# Mutating a minibinder against a Planctomycetota STAS domain

A methionine lies amid the hydrophobic helical surface studied here, with arginines and lysines close by. It belongs to the target, a STAS domain-containing protein from Planctomycetota, for which a 63-residue minibinder was designed. All structures and outcomes were computed, and none was checked by experiment.

Target sequence: MTIHTTNNQGPDASNPAYGLGTRAQYVSISWKPSGMIARVVAPSIGQREAPIVETEILEALNEASKSIKWLVIDLSAVSVLSSMGLGMCVELRRHAKERKMRTALFGLNGHLRDLFRMMKVDRLYKNLHSKDDLVKLTGS

Starting binder: MSEYEKAIKAIEKKAKKIKKSIKEDSVRIVDIKVDGKLYQYHFFSLVDDDGRPTFQYLVEEVQ

Here is the predicted structure of the unmutated complex.
Amino acid sequence: MTIHTTNNQGPDASNPAYGLGTRAQYVSISWKPSGMIARVVAPSIGQREAPIVETEILEALNEASKSIKWLVIDLSAVSVLSSMGLGMCVELRRHAKERKMRTALFGLNGHLRDLFRMMKVDRLYKNLHSKDDLVKLTGS
Amino acid sequence: MSEYEKAIKAIEKKAKKIKKSIKEDSVRIVDIKVDGKLYQYHFFSLVDDDGRPTFQYLVEEVQ
Repeated sequence: MTIHTTNNQGPDASNPAYGLGTRAQYVSISWKPSGMIARVVAPSIGQREAPIVETEILEALNEASKSIKWLVIDLSAVSVLSSMGLGMCVELRRHAKERKMRTALFGLNGHLRDLFRMMKVDRLYKNLHSKDDLVKLTGS
Repeated sequence: MSEYEKAIKAIEKKAKKIKKSIKEDSVRIVDIKVDGKLYQYHFFSLVDDDGRPTFQYLVEEVQ
């Protein structure tokens, strides 16, 4: 059974069964008119978390309609990102490109922003600085 | 030659080979053990939307 998440704002109260069985463990998906917002709710993304987060986002990407032009990776709840987590972001952009989607980052803290800049990964994304920018991009 | 120096030369050699074969917008991971400690090297091959390539790596100790 494939479940399409239609709206996921803040805590995901719209899907009370999400802690049971096959529900998403680390990623909350919000569908907007032109964008898919993937909010990562894990505070740390390392060796164990990165493949799970990547799989959850990829599964949602496979369900995106053709009207969805943006993948937004919302890292505003993430404090720590290892090299594996950074690699996850690189791979997610590659998969989005295969689907003719562009990619954006939202909510990087200062430490993460410095890491992305050091590794030139920031150059791969549109970098969103405010919630208003996110709304403009995705059409909320 | 110390174990550290041997490990550095081995990583440099692997990096040269990886750079020749790695696909654009991908990451390749190599594990190296030095003095009983395991280090994980992540090689990043990136091409931005303007076509500018970079090849860099990060290392993390995993134990």

The starting binder laid three strands across the site. Its Phe44, Gln56 and Leu58 met that methionine, Met119, while its Val27 and Leu46 rested on target Val90. Each mutant was compared with the parent sequence, the best design up to that point.

## Asp25→Asn

Asp25→Asn, in the first strand, gave a predicted gain and was kept. The aspartate had formed salt bridges with target Arg93 and Lys97 and packed on Arg94. Asparagine retained only the backbone hydrogen bond to Arg94, so the contacts did not explain the improvement.

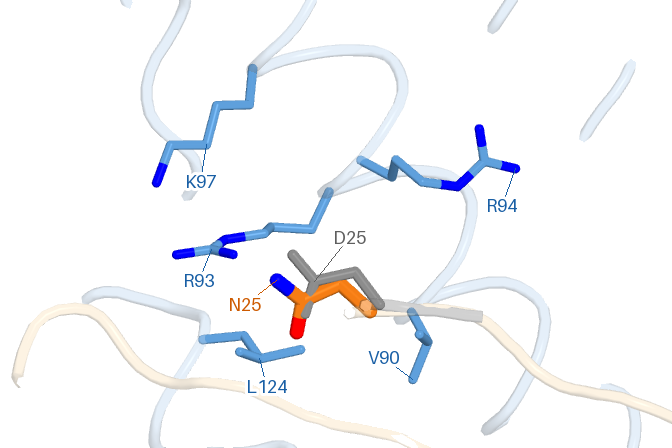
Asp25→Asn near target Arg93, Arg94 and Lys97, with the old side chain gray, the new one orange and target residues blue. These views use one predicted model apiece and draw its polar contacts as dashes; the text follows the consensus of the predictions, so the two can differ.

## Ser26→Tyr

With Ser26→Tyr, the design ranked far lower. Serine had only grazed target Val90, Glu91 and Arg94, and the mutant could not be docked with confidence. The ring may have been hard to accommodate in this parent.

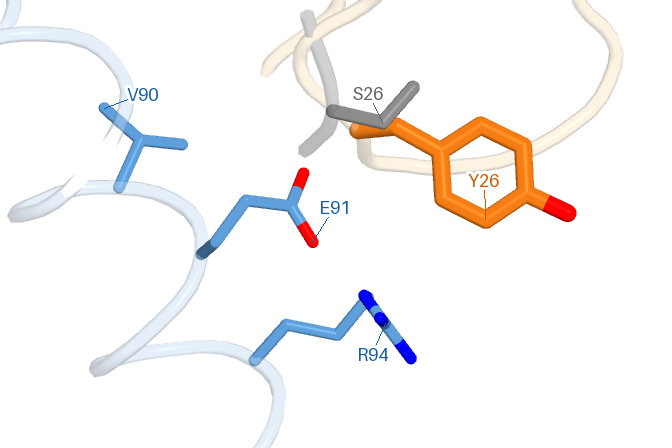
Ser26→Tyr beside target Val90, Glu91 and Arg94.

## Ser26→Tyr and Gln56→Glu

Pairing Ser26→Tyr with Gln56→Glu produced a large predicted loss. In the third strand, Glu56 exchanged a hydrogen bond to the target's Met118 backbone for a salt bridge with Lys120. Tyr26 found no lasting contact, and its neighbours lost their backbone hydrogen bonds to target Arg94 and Glu91, suggesting a disturbed first strand.

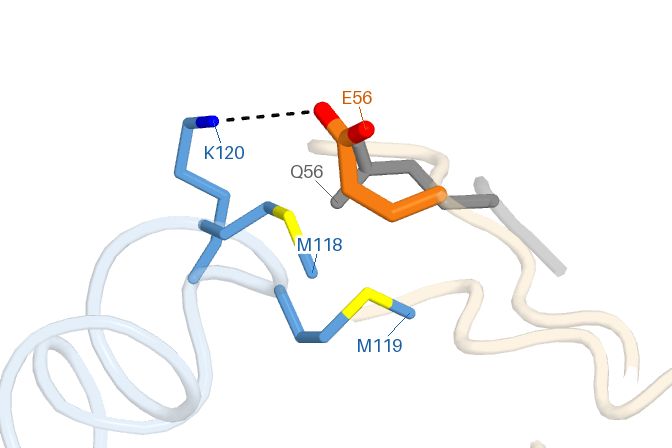
Gln56→Glu beside target Met118, Met119 and Lys120.

## Tyr4→Glu and Thr54→Ser

The mutant carrying Tyr4→Glu and Thr54→Ser was expected to be a stronger binder and became the parent. Position 4, in the helix, made no persistent target contact in either form. Ser54 packed on target Lys120, which threonine had only brushed in the parent. The smaller side chain may have allowed a closer approach, although neither mutation was tested alone.

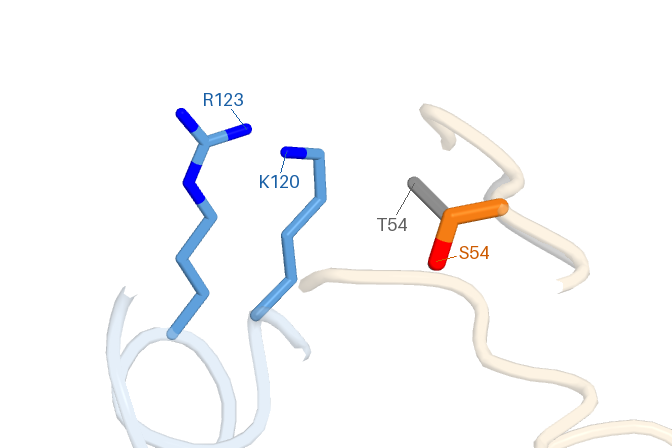
Thr54→Ser near target Lys120 and Arg123.

## Arg28→Ile, Gln56→Ser and Leu58→Phe

Arg28→Ile, Gln56→Ser and Leu58→Phe together ranked far lower, leaving no reliable model of the complex. Arg28 had lacked a steady contact, but Gln56 and Leu58 had both lain against target Met119. Shortening one and enlarging the other plausibly spoiled that fit.

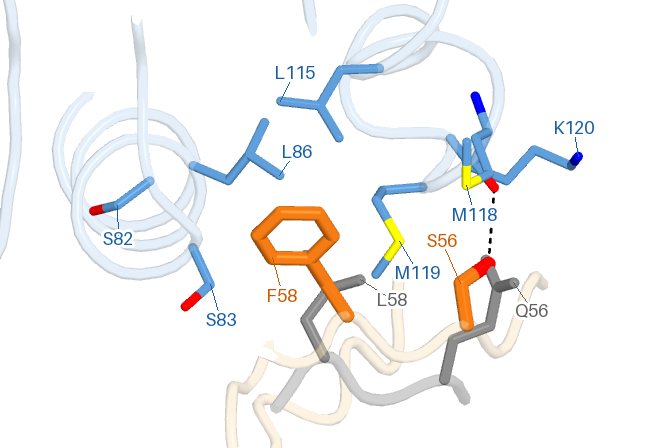
Leu58→Phe and Gln56→Ser near target Ser83, Met118 and Met119.

## Glu24→Gln, Asn25→Tyr and Glu60→Ser

A large predicted loss followed Glu24→Gln, Asn25→Tyr and Glu60→Ser, and the binder's placement became uncertain. Positions 24 and 25 had offered little contact in this parent, whereas Glu60 had hydrogen-bonded to target Gln47 and Ser83. Serine was probably too short to do the same, though the bulk added at 25 could also have mattered.

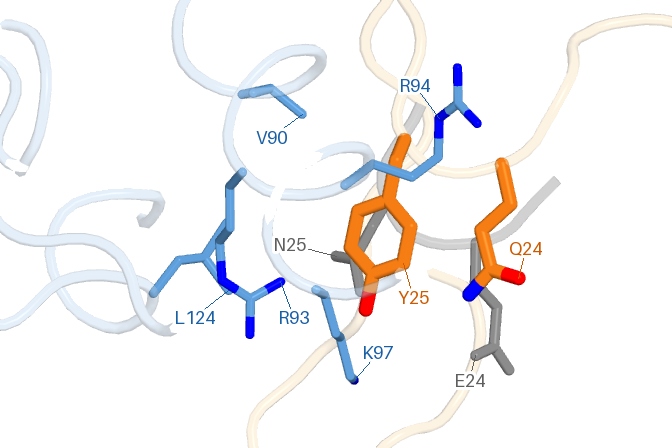
Asn25→Tyr and Glu24→Gln near target Arg93, Arg94 and Lys97.

## Ser26→Ala and His42→Tyr

Ser26→Ala with His42→Tyr was expected to be a weaker binder. Alanine, like serine, scarcely reached the target. In the second strand, Tyr42 preserved histidine's packing on target Ser83 and Met84 and added a hydrogen bond to Gln47. However, binder Ile29 lost contact with Met84, perhaps displaced by the larger ring.

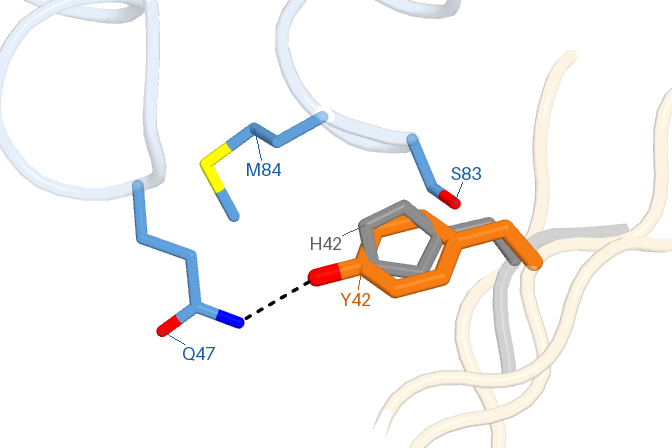
His42→Tyr beside target Gln47, Ser83 and Met84.

## Val27→Thr, Ser54→Gln and Leu58→Gln

The combination of Val27→Thr, Ser54→Gln and Leu58→Gln ranked far below the parent and yielded no dependable pose. Val27 had packed on target Gly87 and Val90, Ser54 on Lys120, and Leu58 on Ser83 and Met119. Polar groups at 27 and 58 would be costly to bury against this largely nonpolar surface, a likely contributor.

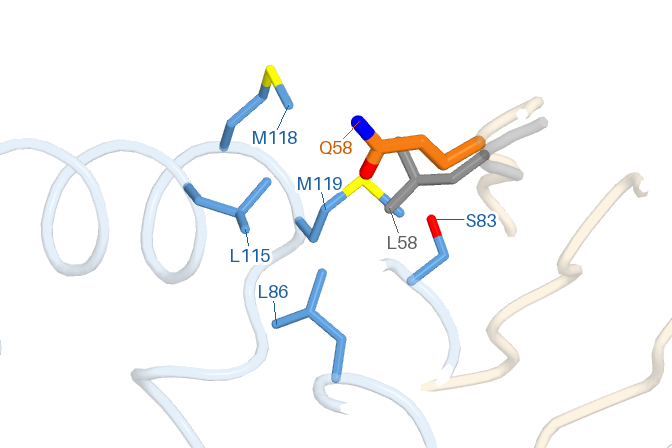
Leu58→Gln near target Ser83, Leu86 and Met119.

## Gln56→Trp and Glu60→Ser

For Gln56→Trp with Glu60→Ser, the predicted loss was again large, with no convincing docked structure. Tryptophan put a bulky ring where glutamine had bonded to the target's Met118 backbone, while serine removed the carboxylate beside Ser83. Either could have been responsible.

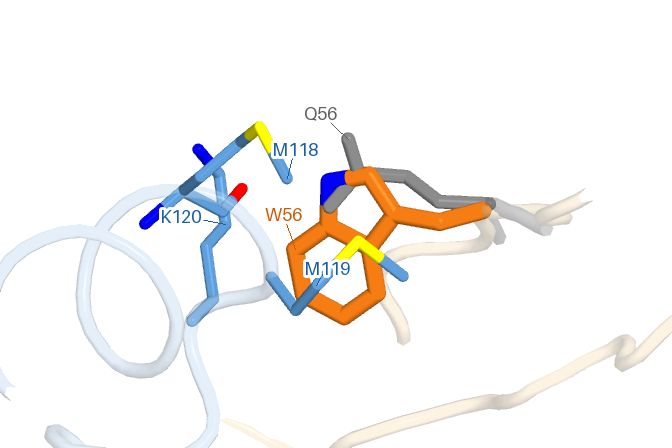
Gln56→Trp, laid onto the earlier design's pose, beside target Met118, Met119 and Lys120.

## Ser26→Arg and Phe44→Arg

Ser26→Arg and Phe44→Arg made a mutant expected to bind much more weakly, and its position could not be settled. Phe44 had covered target Leu86, Gly87, Val90, Met119 and Val121. Arginine there would bury a charge in the hydrophobic centre, and both new side chains may have been repelled by the basic rim.

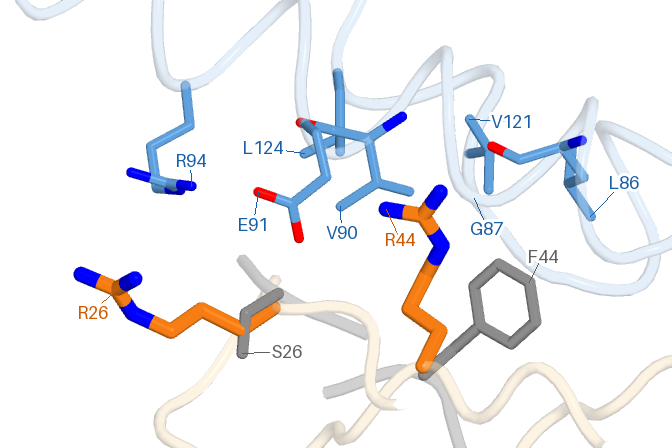
Phe44→Arg and Ser26→Arg, laid onto the earlier design's pose, near target Leu86, Val90 and Arg94.

## Glu24→Pro, Gln56→Glu and Tyr57→Ile

Glu24→Pro, Gln56→Glu and Tyr57→Ile ranked higher, and all were carried forward. Pro24, in a loop, stayed clear of the target. Glu56 again paired with target Lys120 and now also hydrogen-bonded to His4. Where Tyr57 had only skimmed target Met119, Ile57 packed on Met1 and Ile3 and bonded backbone to backbone with His4.

Binder Glu12 and Tyr41 also reached this N-terminal segment, and binder Asp49 gained a salt bridge with target Lys97, although Ile29 left target Met84. Isoleucine favours β-structure and may have helped the third strand pair with the target's N terminus, but its share was not isolated.

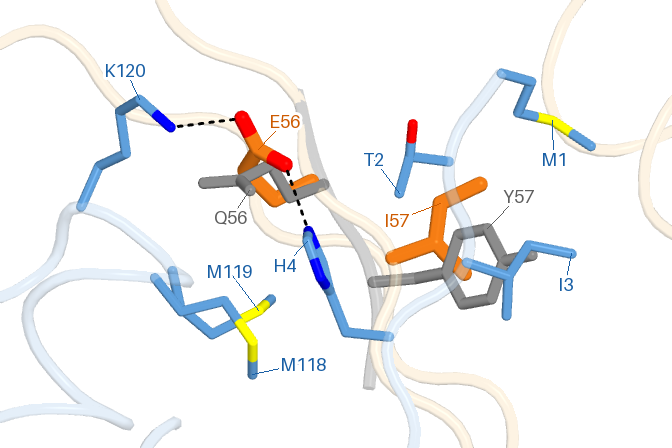
Gln56→Glu and Tyr57→Ile near target Met1, Ile3, His4 and Lys120, with the old binder laid onto the new pose.

## Phe44→Ile and Leu46→Gln

Phe44→Ile with Leu46→Gln brought a predicted loss. Of phenylalanine's broad footprint on the target, isoleucine kept only Val90. Glutamine held target Leu124 but gave up Val90, Lys120 and Val121. Thinner hydrophobic packing was the likely cause, perhaps compounded by binder Lys23 approaching the like-charged target Arg94.

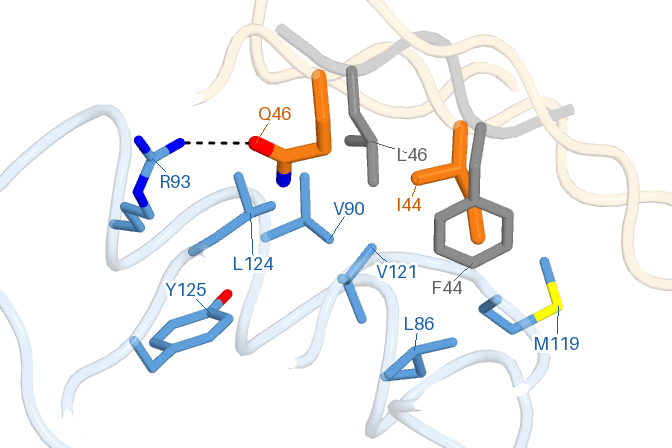
Phe44→Ile and Leu46→Gln near target Leu86, Val90, Met119 and Leu124.

## Leu46→Phe

On its own, Leu46→Phe ranked lower. The ring touched the same target residues as leucine: Val90, Lys120, Val121 and Leu124. Elsewhere, the first strand gained contacts, but binder Phe44, Tyr41 and Asp49 lost target Val121, Ile3 and Lys97, respectively. The extra bulk seemed to shift the surrounding interface.

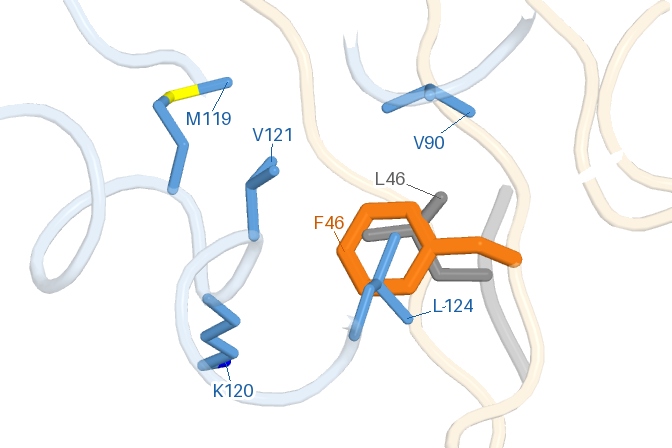
Leu46→Phe among target Val90, Lys120, Val121 and Leu124.

## His42→Asn, Leu46→Tyr and Glu56→Phe

His42→Asn, Leu46→Tyr and Glu56→Phe caused a large predicted loss, and no trustworthy pose emerged. The mutations removed the histidine ring from target Ser83, enlarged the side chain facing Val90, and eliminated the carboxylate serving His4 and Lys120. Their separate effects could not be resolved.

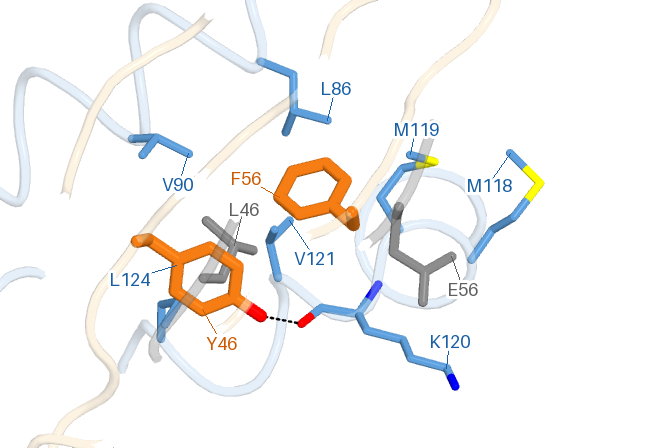
Leu46→Tyr and Glu56→Phe near target Val90, Met119 and Lys120.

## Ser26→Tyr and Pro53→Ser

Ser26→Tyr with Pro53→Ser was expected to be a stronger binder and was adopted. Serine 26 had merely brushed target Val90, but tyrosine packed on Arg94, a common pairing of ring and arginine. Position 53 remained out of steady contact, and binder Phe44, Leu46 and Ser54 each lost some packing. Because Tyr26 had ranked far lower earlier, its effect apparently depended on context, whether the intervening mutations or a backbone freed of proline.

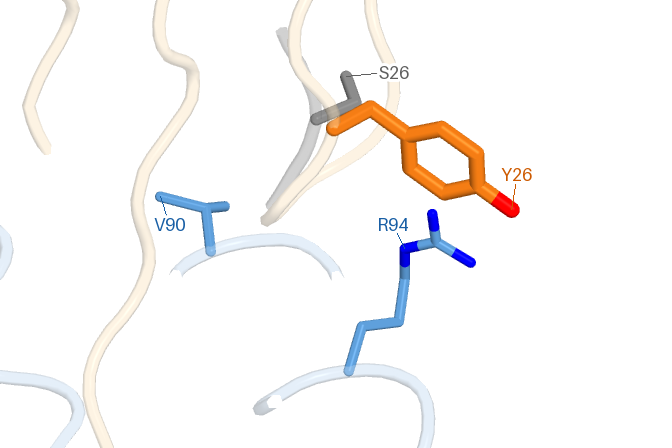
Ser26→Tyr beside target Val90 and Arg94.

## His42→Leu and Leu58→Phe

His42→Leu and Leu58→Phe ranked far lower. Leu42 kept target Ser83 but lost Met84. Phe58 reached target Leu86 and Leu115 while leaving His4 and Thr6, and binder Gln40 lost its hydrogen bond to target Gln47. Despite some new first-strand contacts, weaker packing on the target's N-terminal strand may have outweighed the ring's deeper reach.

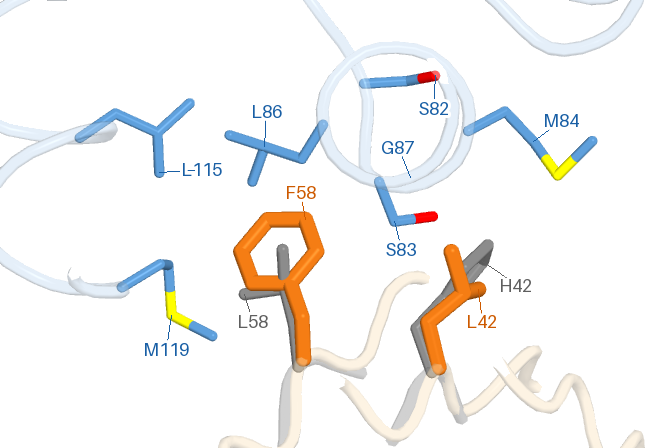
Leu58→Phe and His42→Leu near target Ser83, Met84, Leu86 and Leu115.

## The final design

The best design combined Tyr4→Glu, Glu24→Pro, Asp25→Asn, Ser26→Tyr, Pro53→Ser, Thr54→Ser, Gln56→Glu and Tyr57→Ile. It ranked far above the start, with a confidently predicted interface.

Final binder: MSEEEKAIKAIEKKAKKIKKSIKPNYVRIVDIKVDGKLYQYHFFSLVDDDGRSSFEILVEEVQ

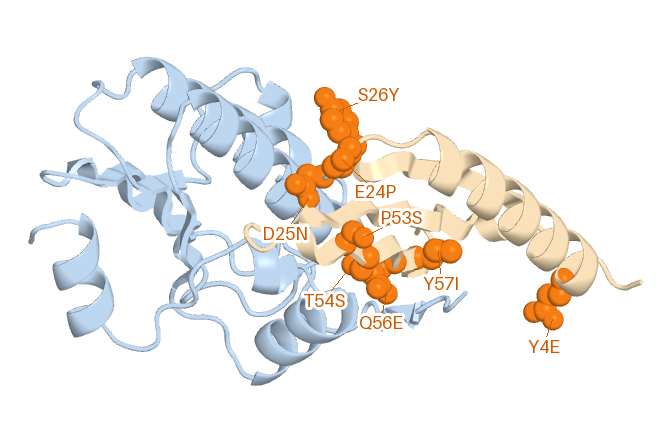
The final complex, with the target pale blue, the binder pale orange and side chains that differ from the start as orange spheres.

## What the target asked of a binder

The predictions favoured a closely fitted hydrophobic centre: binder Phe44 over target Leu86, Gly87, Val90 and Met119, flanked by aliphatic Val27, Leu46 and Leu58. They also favoured pairing with the target's N-terminal strand, where binder Ile57 and Val59 made backbone hydrogen bonds to His4, and Val59 to Thr6.

Around this centre, the preferred design placed binder carboxylates at 56 for target His4 and Lys120, at 60 for Ser83, and at 49 for Arg93 and Lys97. It kept binder His42 against target Ser83 and Met84, with neutral Asn25 and, in this background, Tyr26 beside target Arg94.

The predictions argued against polar or charged residues in the centre, aromatic rings at binder positions 46, 56 and 58, replacing His42, and shortening Glu60. Of these, only Leu46→Phe was tested alone, so the rest remained inferences from combined mutations.